# Reshaping a minibinder against a YceI-like protein

The starting design is a 70-residue minibinder that lays two helices against its target, a lipid/polyisoprenoid-binding YceI-like domain-containing protein from Rhodobacterales. Every structure and binding effect described here is computed, not measured.

Target: MSPLRLLPLLLALAGPATAAPQPYVLDGGASRVAFTWTFGADPVRGRMAVAGASLSLDLDDVGASQVSVAVDVTRADAGHPLATQAMTGPRVLDAADYPTITFQSRRVTLVGDGQARIDGDIVIRGVTRPITLDARLTSSTPDLSRLTVTLNGLIHRSDFGATGWSDLVGDDVRLDIVAALRAAG

Starting binder: MDAYEELKYRKEELEEDWEDFQKMVEERRRKGESTEEDEAFYEFLKDPVYKVLFEMDVLLEILKAEKEKQ

Structure prediction before any mutation:
Amino acid sequence: MSPLRLLPLLLALAGPATAAPQPYVLDGGASRVAFTWTFGADPVRGRMAVAGASLSLDLDDVGASQVSVAVDVTRADAGHPLATQAMTGPRVLDAADYPTITFQSRRVTLVGDGQARIDGDIVIRGVTRPITLDARLTSSTPDLSRLTVTLNGLIHRSDFGATGWSDLVGDDVRLDIVAALRAAG
Amino acid sequence: MDAYEELKYRKEELEEDWEDFQKMVEERRRKGESTEEDEAFYEFLKDPVYKVLFEMDVLLEILKAEKEKQ
């Protein structure tokens, strides 16, 4: 009785899965775009509404990610109706002529566990300037179908010609964003 | 631009901002859209504006005197 000569394992060679950027949709109802401005020494919190987003995220290679966001200035809330009307007026954001603020990423760099730096261009009042946003993944589902990302950034109003009230309202505007994201599918 | 001219420009800008804000408030009053909260906010803003304008006037006099010594 001949011993069993080796039967070759007939497995098709499976290569490793290659990660690729995946589309995500921003949940506007669960997301928040907040900004903090100052009157004298007093911080005041405002909000803006998202007008649209295009999100292509690669959580295994964040450098392959792309982020594009539009914010609706005409629905801004500076914390008081008169402050809102002044902020959207010609000497600040000039919302009649520039109803949206846009951001387009250029480079996403991993800087820590669940932390990324997003360099890109922001357009405010028709003026384009570079900005860096610090992003942190604060929660995710195990299958990555839902993500919560917090983003922080800093804007100087004078960089955009938005200089109204410069001796009473601070030049620095801090951005604090909570992005609730869902994998498109 | 020297310090005197720069501060003079900043004062003129604040005066224009304040005038534009006052026109906005008057327009809302004329349309019947001004609330008690709006009037309270206007009064709240008024004192800081005039304080800053006063402080600018004081500093402008000091800078003008220093400029004239040269």

In helix 1, Leu14, Trp18 and Phe21 gather around target Trp165, while Phe21, Met24, Val25 and Arg28 meet target Leu82. Glu13, Glu16 and Asp17 form salt bridges with target Arg91, and Arg10 pairs with target Asp167. In helix 2, Phe41 rests on target His80, Leu82 and Ala83, and the following turns cover target Phe39 and Leu168.

## Mutant 1

Q: In your opinion, do F21Y, E37L and Y42F push predicted affinity up or down?

A: Far down. No reliable binding arrangement emerges, so the starting design stays. Tyr21 may bury a hydroxyl unfavorably where Phe21 meets target Leu82 and Trp165, but the other substitutions could also be responsible.

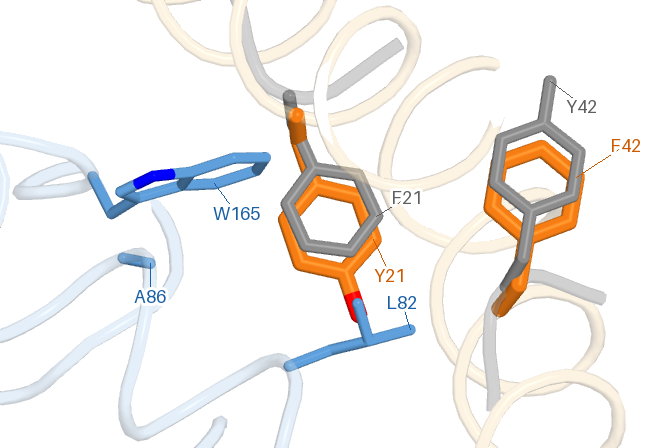
F21Y and Y42F, with old side chains gray, new ones orange, and target Leu82, Ala86 and Trp165 blue. These views use one predicted model apiece and draw its polar contacts as dashes; the description keeps to bonds found in a majority of the models.

## Mutant 2

Q: Any predicted binding penalty or bonus from E13W, D20N and F41H?

A: A large penalty. The binder sits differently, and none of the new residues holds a steady contact. Losing both Glu13's salt bridge to target Arg91 and Phe41's nonpolar packing may unseat it.

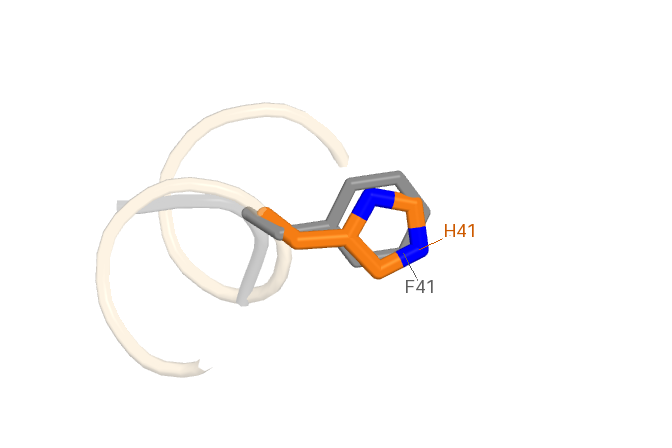
F41H, with the old binder laid onto the new pose.

## Mutant 3

Q: Gain, loss or no change in computed binding from F44N?

A: Gain, and F44N is carried forward. Phe44 leans on target Phe39, whereas the smaller, polar Asn44 has no lasting partner. The contacts do not explain this improvement.

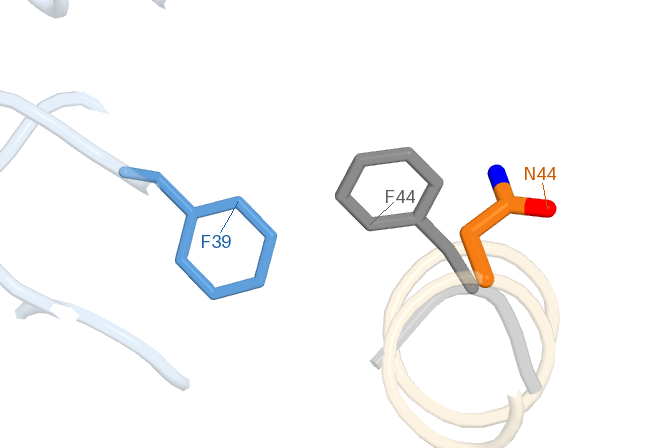
F44N beside target Phe39.

## Mutant 4

Q: Relative to the best design so far, would F21R, R28E and V52A be expected to raise or lower binding?

A: Lower it sharply, most likely. The binder can no longer be placed with confidence. Arg21 plausibly brings a charge into the nonpolar patch of target Leu82, Ala86 and Trp165. The mutant also gives up Arg28, which hydrogen-bonds to target Gln85, and Val52, which touches target Leu168.

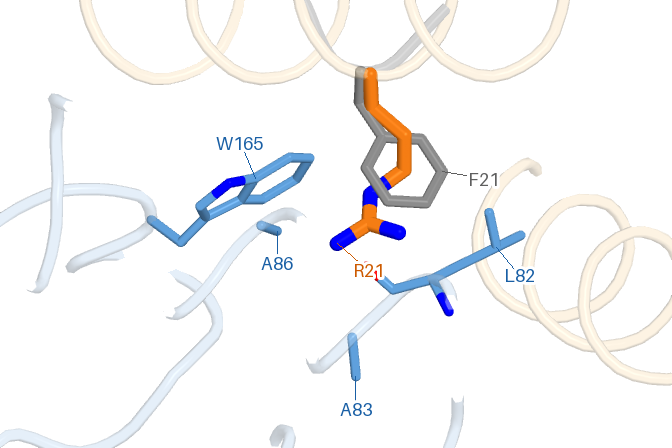
F21R laid onto the earlier design's pose, with target Leu82, Ala83, Ala86 and Trp165.

## Mutant 5

Q: What do R10Q, V25L and E37A do to modelled binding?

A: They weaken it greatly, leaving no dependable placement. Neutral Gln10 cannot replace Arg10's salt bridge to target Asp167, and Leu25 may crowd target Leu82. Glu37's backbone hydrogen bond with target His80 could matter too.

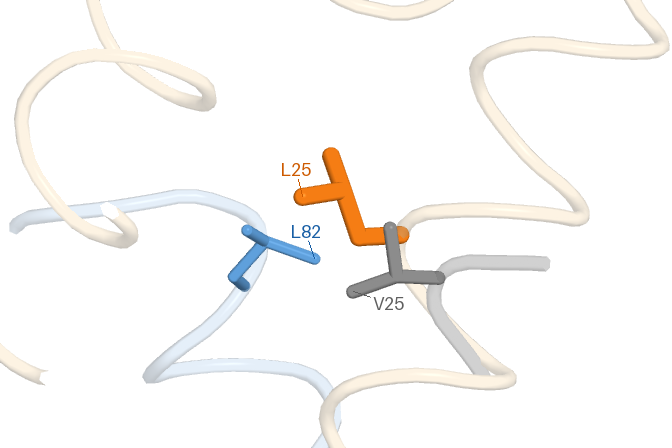
V25L beside target Leu82.

## Mutant 6

Q: Would you say E13Q, M24F and P48R push predicted affinity up or down?

A: Up, and all three are kept. Pro48 simply rests on target Phe39; Arg48 keeps that contact, hydrogen-bonds to the same residue's backbone and forms a salt bridge with target Asp42. Phe24 takes over methionine's contacts with target Leu82 and Gln85. Gln13 hydrogen-bonds to target Arg91, which loses its salt bridges to binder positions 13 and 16. Arginine's long, charged side chain is a plausible contributor, though its effect is not isolated.

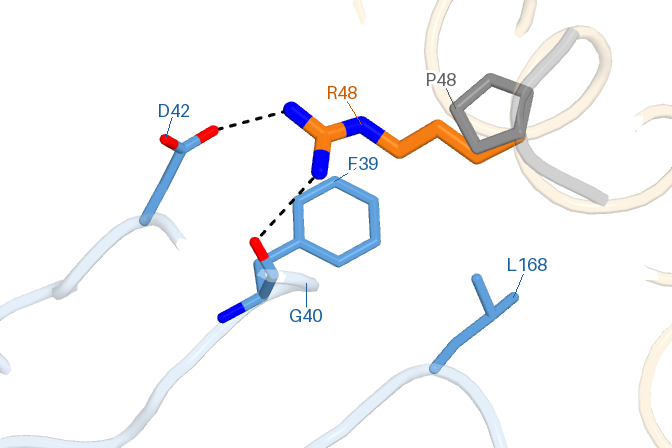
P48R with target Phe39, Gly40, Asp42 and Leu168.

## Mutant 7

Q: Any predicted binding penalty or bonus from F21A, N44T and L45V?

A: A bonus, and all three are carried forward. Small as it is, Ala21 still touches target Leu82 and Trp165. Val45 keeps leucine's contacts with target Phe39 and Trp165 and adds target Leu82, while Thr44, like asparagine, only grazes target Phe39. Binder Phe24 and Arg28 now reach target Pro81. Smaller side chains may let the helices settle closer to the target.

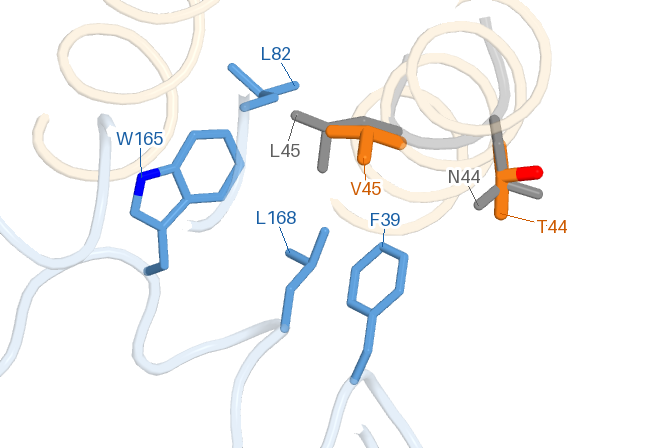
L45V and N44T with target Phe39, Leu82, Trp165 and Leu168.

## Mutant 8

Q: Gain, loss or no change in computed binding from F24W, F41L and V45L?

A: Loss. Trp24 adds a hydrogen bond to target Gln85. However, Phe41 spans target Phe39, His80, Leu82 and Ala83, and Leu41 reaches only the histidine. Binder positions 21 and 45 also lose target Leu82, so thinner packing probably outweighs the new bond.

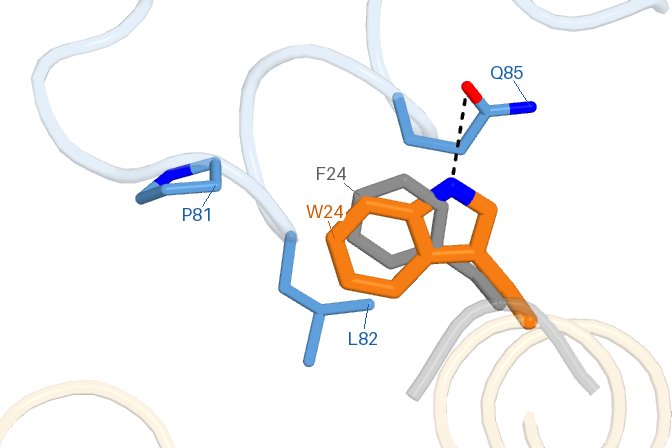
F24W with target Pro81, Leu82 and Gln85.

## Mutant 9

Q: Against the best design so far, would R10K, V49N and V52F be expected to raise or lower binding?

A: Lower it, most likely. Lys10 keeps the positive charge but loses the salt bridge to target Asp167. Polar Asn49 merely brushes target Trp165, where valine packs, and bulky Phe52 shifts from target Leu168 to Asp167. Binder Leu14 and Met56 lose contacts too, suggesting that this end of the interface loosens.

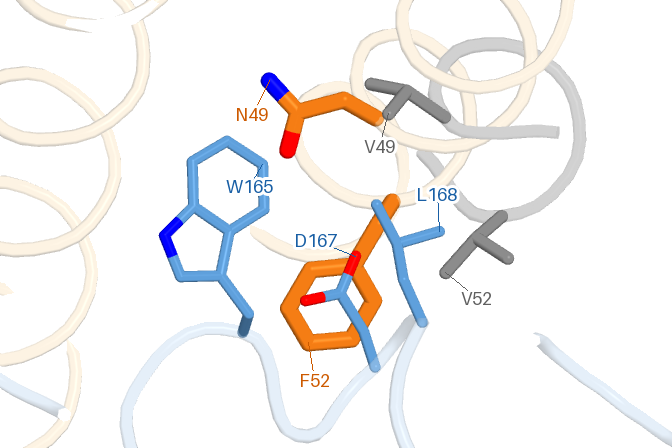
V49N and V52F with target Trp165, Asp167 and Leu168.

## Mutant 10

Q: What do W18F, A21L and M56N do to modelled binding?

A: They weaken it. Phe18 gains packing against target Trp165 and Leu21 keeps alanine's partners, but Asn56 lets go of target Asp167. Binder Phe24, Val45 and Val49 also lose packing, perhaps because the larger Leu21 props the surfaces apart.

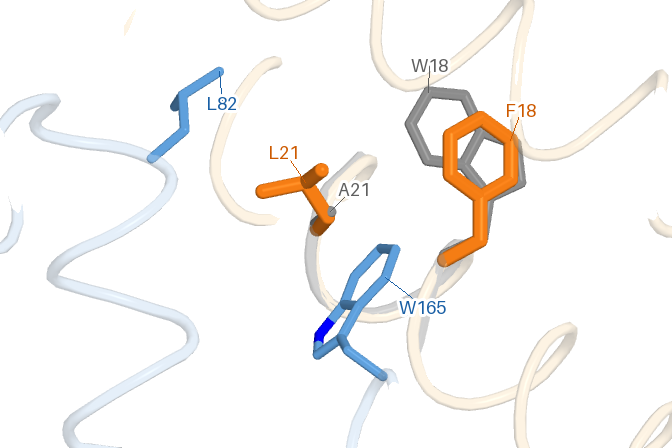
A21L and W18F with target Leu82 and Trp165.

## Mutant 11

Q: In your view, does R28K push predicted affinity up or down?

A: Neither direction, it seems, and Arg28 stays. Lys28 drops arginine's contact with target Pro81, and binder Val25 slips off target Leu82. These contacts appear to contribute little.

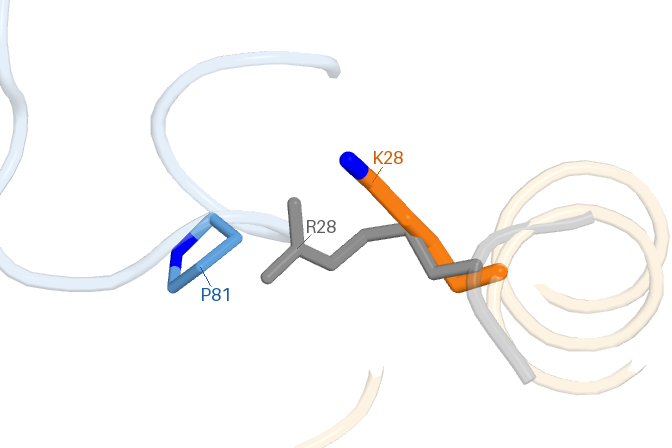
R28K beside target Pro81.

## Mutant 12

Q: Any predicted binding penalty or bonus from D20H, F24V and F41L?

A: A large penalty. Position 20 has no steady partner either way. Val24 falls short of target Pro81, and Leu41 loses target Phe39 and Ala83. Binder Ala21 and Val45 also part from target Leu82, suggesting that the two aromatic rings support the packing around them.

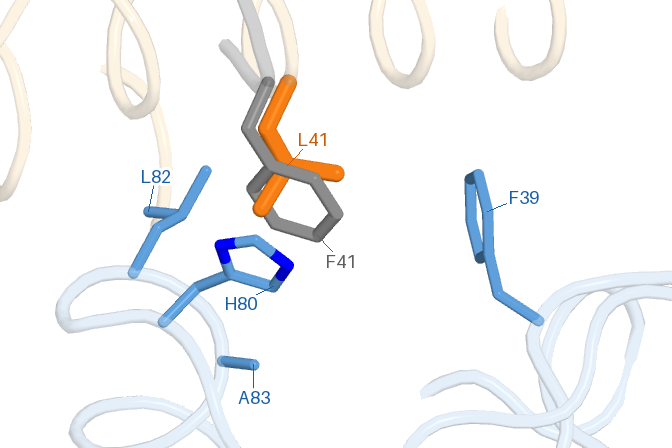
F41L with target Phe39, His80, Leu82 and Ala83.

## Mutant 13

Q: Gain, loss or no change in computed binding from E16Q, F41Y and V49P?

A: A large loss. The binder adopts another orientation, with none of the new residues steadily engaged. Tyrosine's hydroxyl may not fit Phe41's snug site, and proline, replacing a valine that touches target Trp165, may distort helix 2.

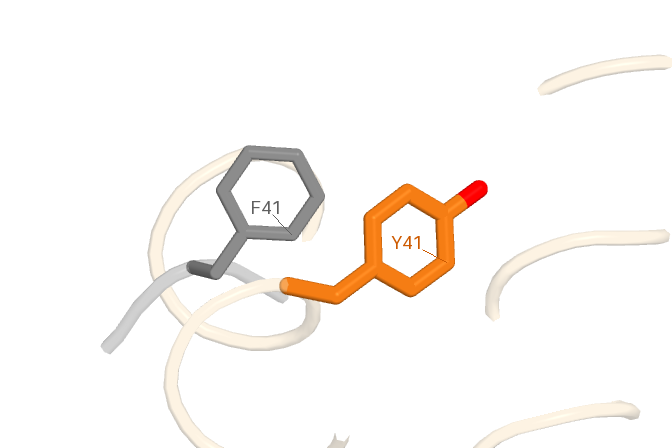
F41Y, with the old binder laid onto the new pose.

## Mutant 14

Q: Relative to the best design so far, would D17L, E37T and R48Y be expected to raise or lower binding?

A: Lower it, most likely. Leu17 still packs, but lacks aspartate's salt bridge to target Arg91 and hydrogen bond to the backbone of target Trp165. Tyr48 lies against target Phe39 and Leu168 without arginine's polar links. Thr37 gives up only a faint contact with target His80. Packing alone seems a poor replacement for matched charges.

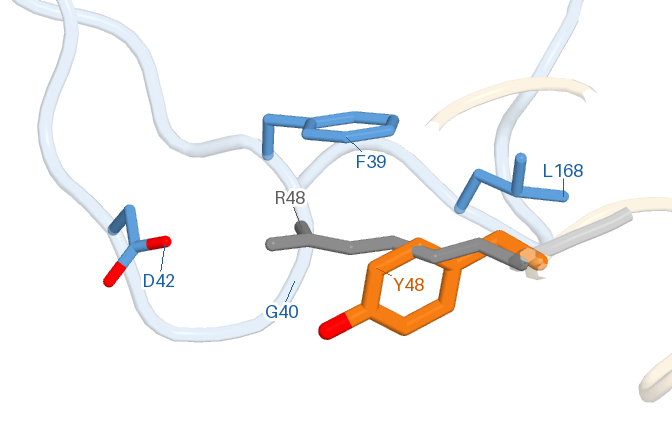
R48Y with target Phe39, Gly40, Asp42 and Leu168.

## Mutant 15

Q: What do D17Y, Y42W and R48L do to modelled binding?

A: They weaken it greatly. Tyr17 and Leu48 stay in contact but forfeit the salt bridges to target Arg91 and Asp42, along with both backbone hydrogen bonds, a likely cost. Binder Trp42 meets target Leu82 as tyrosine does, while neighboring Phe41 loses target Phe39.

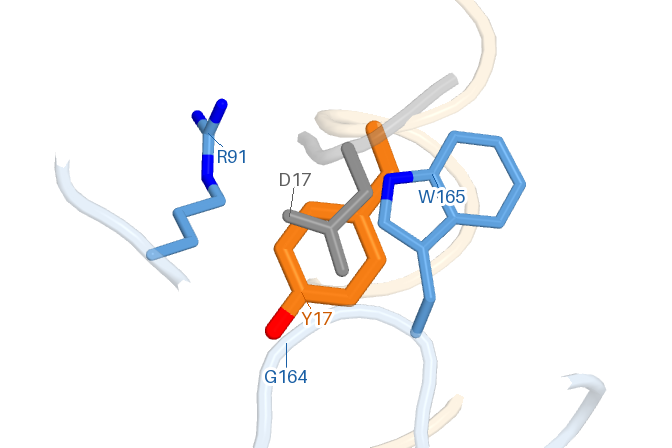
D17Y with target Arg91, Gly164 and Trp165.

## Mutant 16

Q: Do you think L14I, F24L and D38N push predicted affinity up or down?

A: Far down. Ile14 leaves target Trp165 and Leu168 for the charged Asp167, probably a poorer partner for a nonpolar side chain. Leu24 misses target Pro81, which Asn38 still touches as aspartate does. Shape appears to matter as well as hydrophobicity.

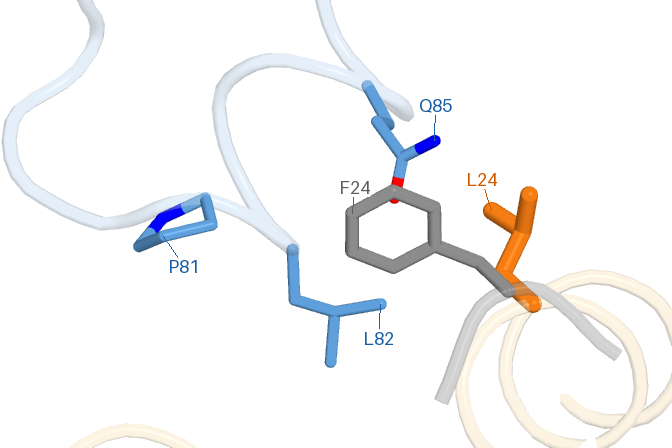
F24L with target Pro81, Leu82 and Gln85.

## Mutant 17

Q: Any predicted binding penalty or bonus from Q13R, F41R and Y42W?

A: A penalty. Arg13 loses glutamine's light contact with the like-charged target Arg91. Of phenylalanine's partners, Arg41 retains only target His80. Binder Trp42 keeps target Leu82, but binder Ala21 and Val25 lose it. A charge at position 41 seems ill suited to this largely nonpolar patch.

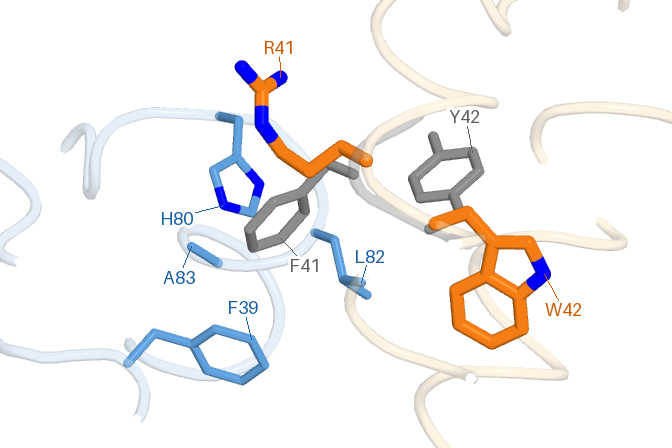
F41R and Y42W with target Phe39, His80, Leu82 and Ala83.

## What this target wants

The best design overall is mutant 7, which differs from the start by E13Q, F21A, M24F, F44T, L45V and P48R. It is predicted to bind far better than the start, with a confidently modelled interface.

Final binder: MDAYEELKYRKEQLEEDWEDAQKFVEERRRKGESTEEDEAFYETVKDRVYKVLFEMDVLLEILKAEKEKQ

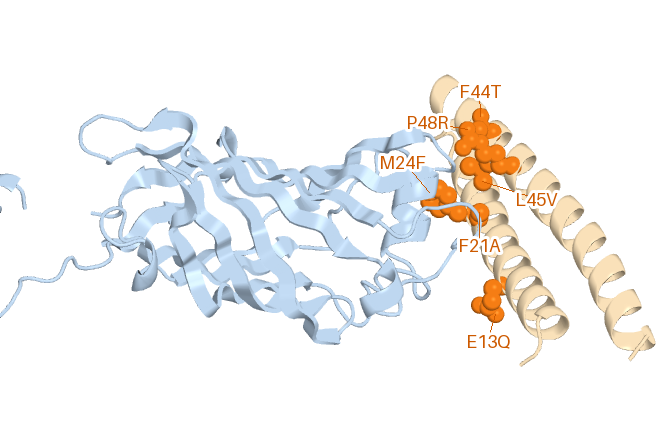
The final complex, with the target pale blue, the binder pale orange and side chains that differ from the start as orange spheres.

The predictions favor a closely fitted nonpolar center around target Leu82 and Trp165. That means phenylalanine at binder positions 24 and 41, small Ala21 and Val45, and Leu14, Val49 and Val52 across the patch formed by target Trp165 and Leu168.

Around that center, they favor matched charges: Arg10 with target Asp167, Asp17 with target Arg91, and Arg48 with target Asp42. Asp17 and Arg48 also hydrogen-bond to the target's backbone. Position 44 needs no aromatic ring, and position 28 tolerates lysine.

Most substitutions come in groups, so individual preferences remain inferences. With that caution, the predictions argue against replacing either central phenylalanine, putting bulk or charge at position 21, placing asparagine or proline at position 49, or trading the salt bridges at positions 17 and 48 for packing alone.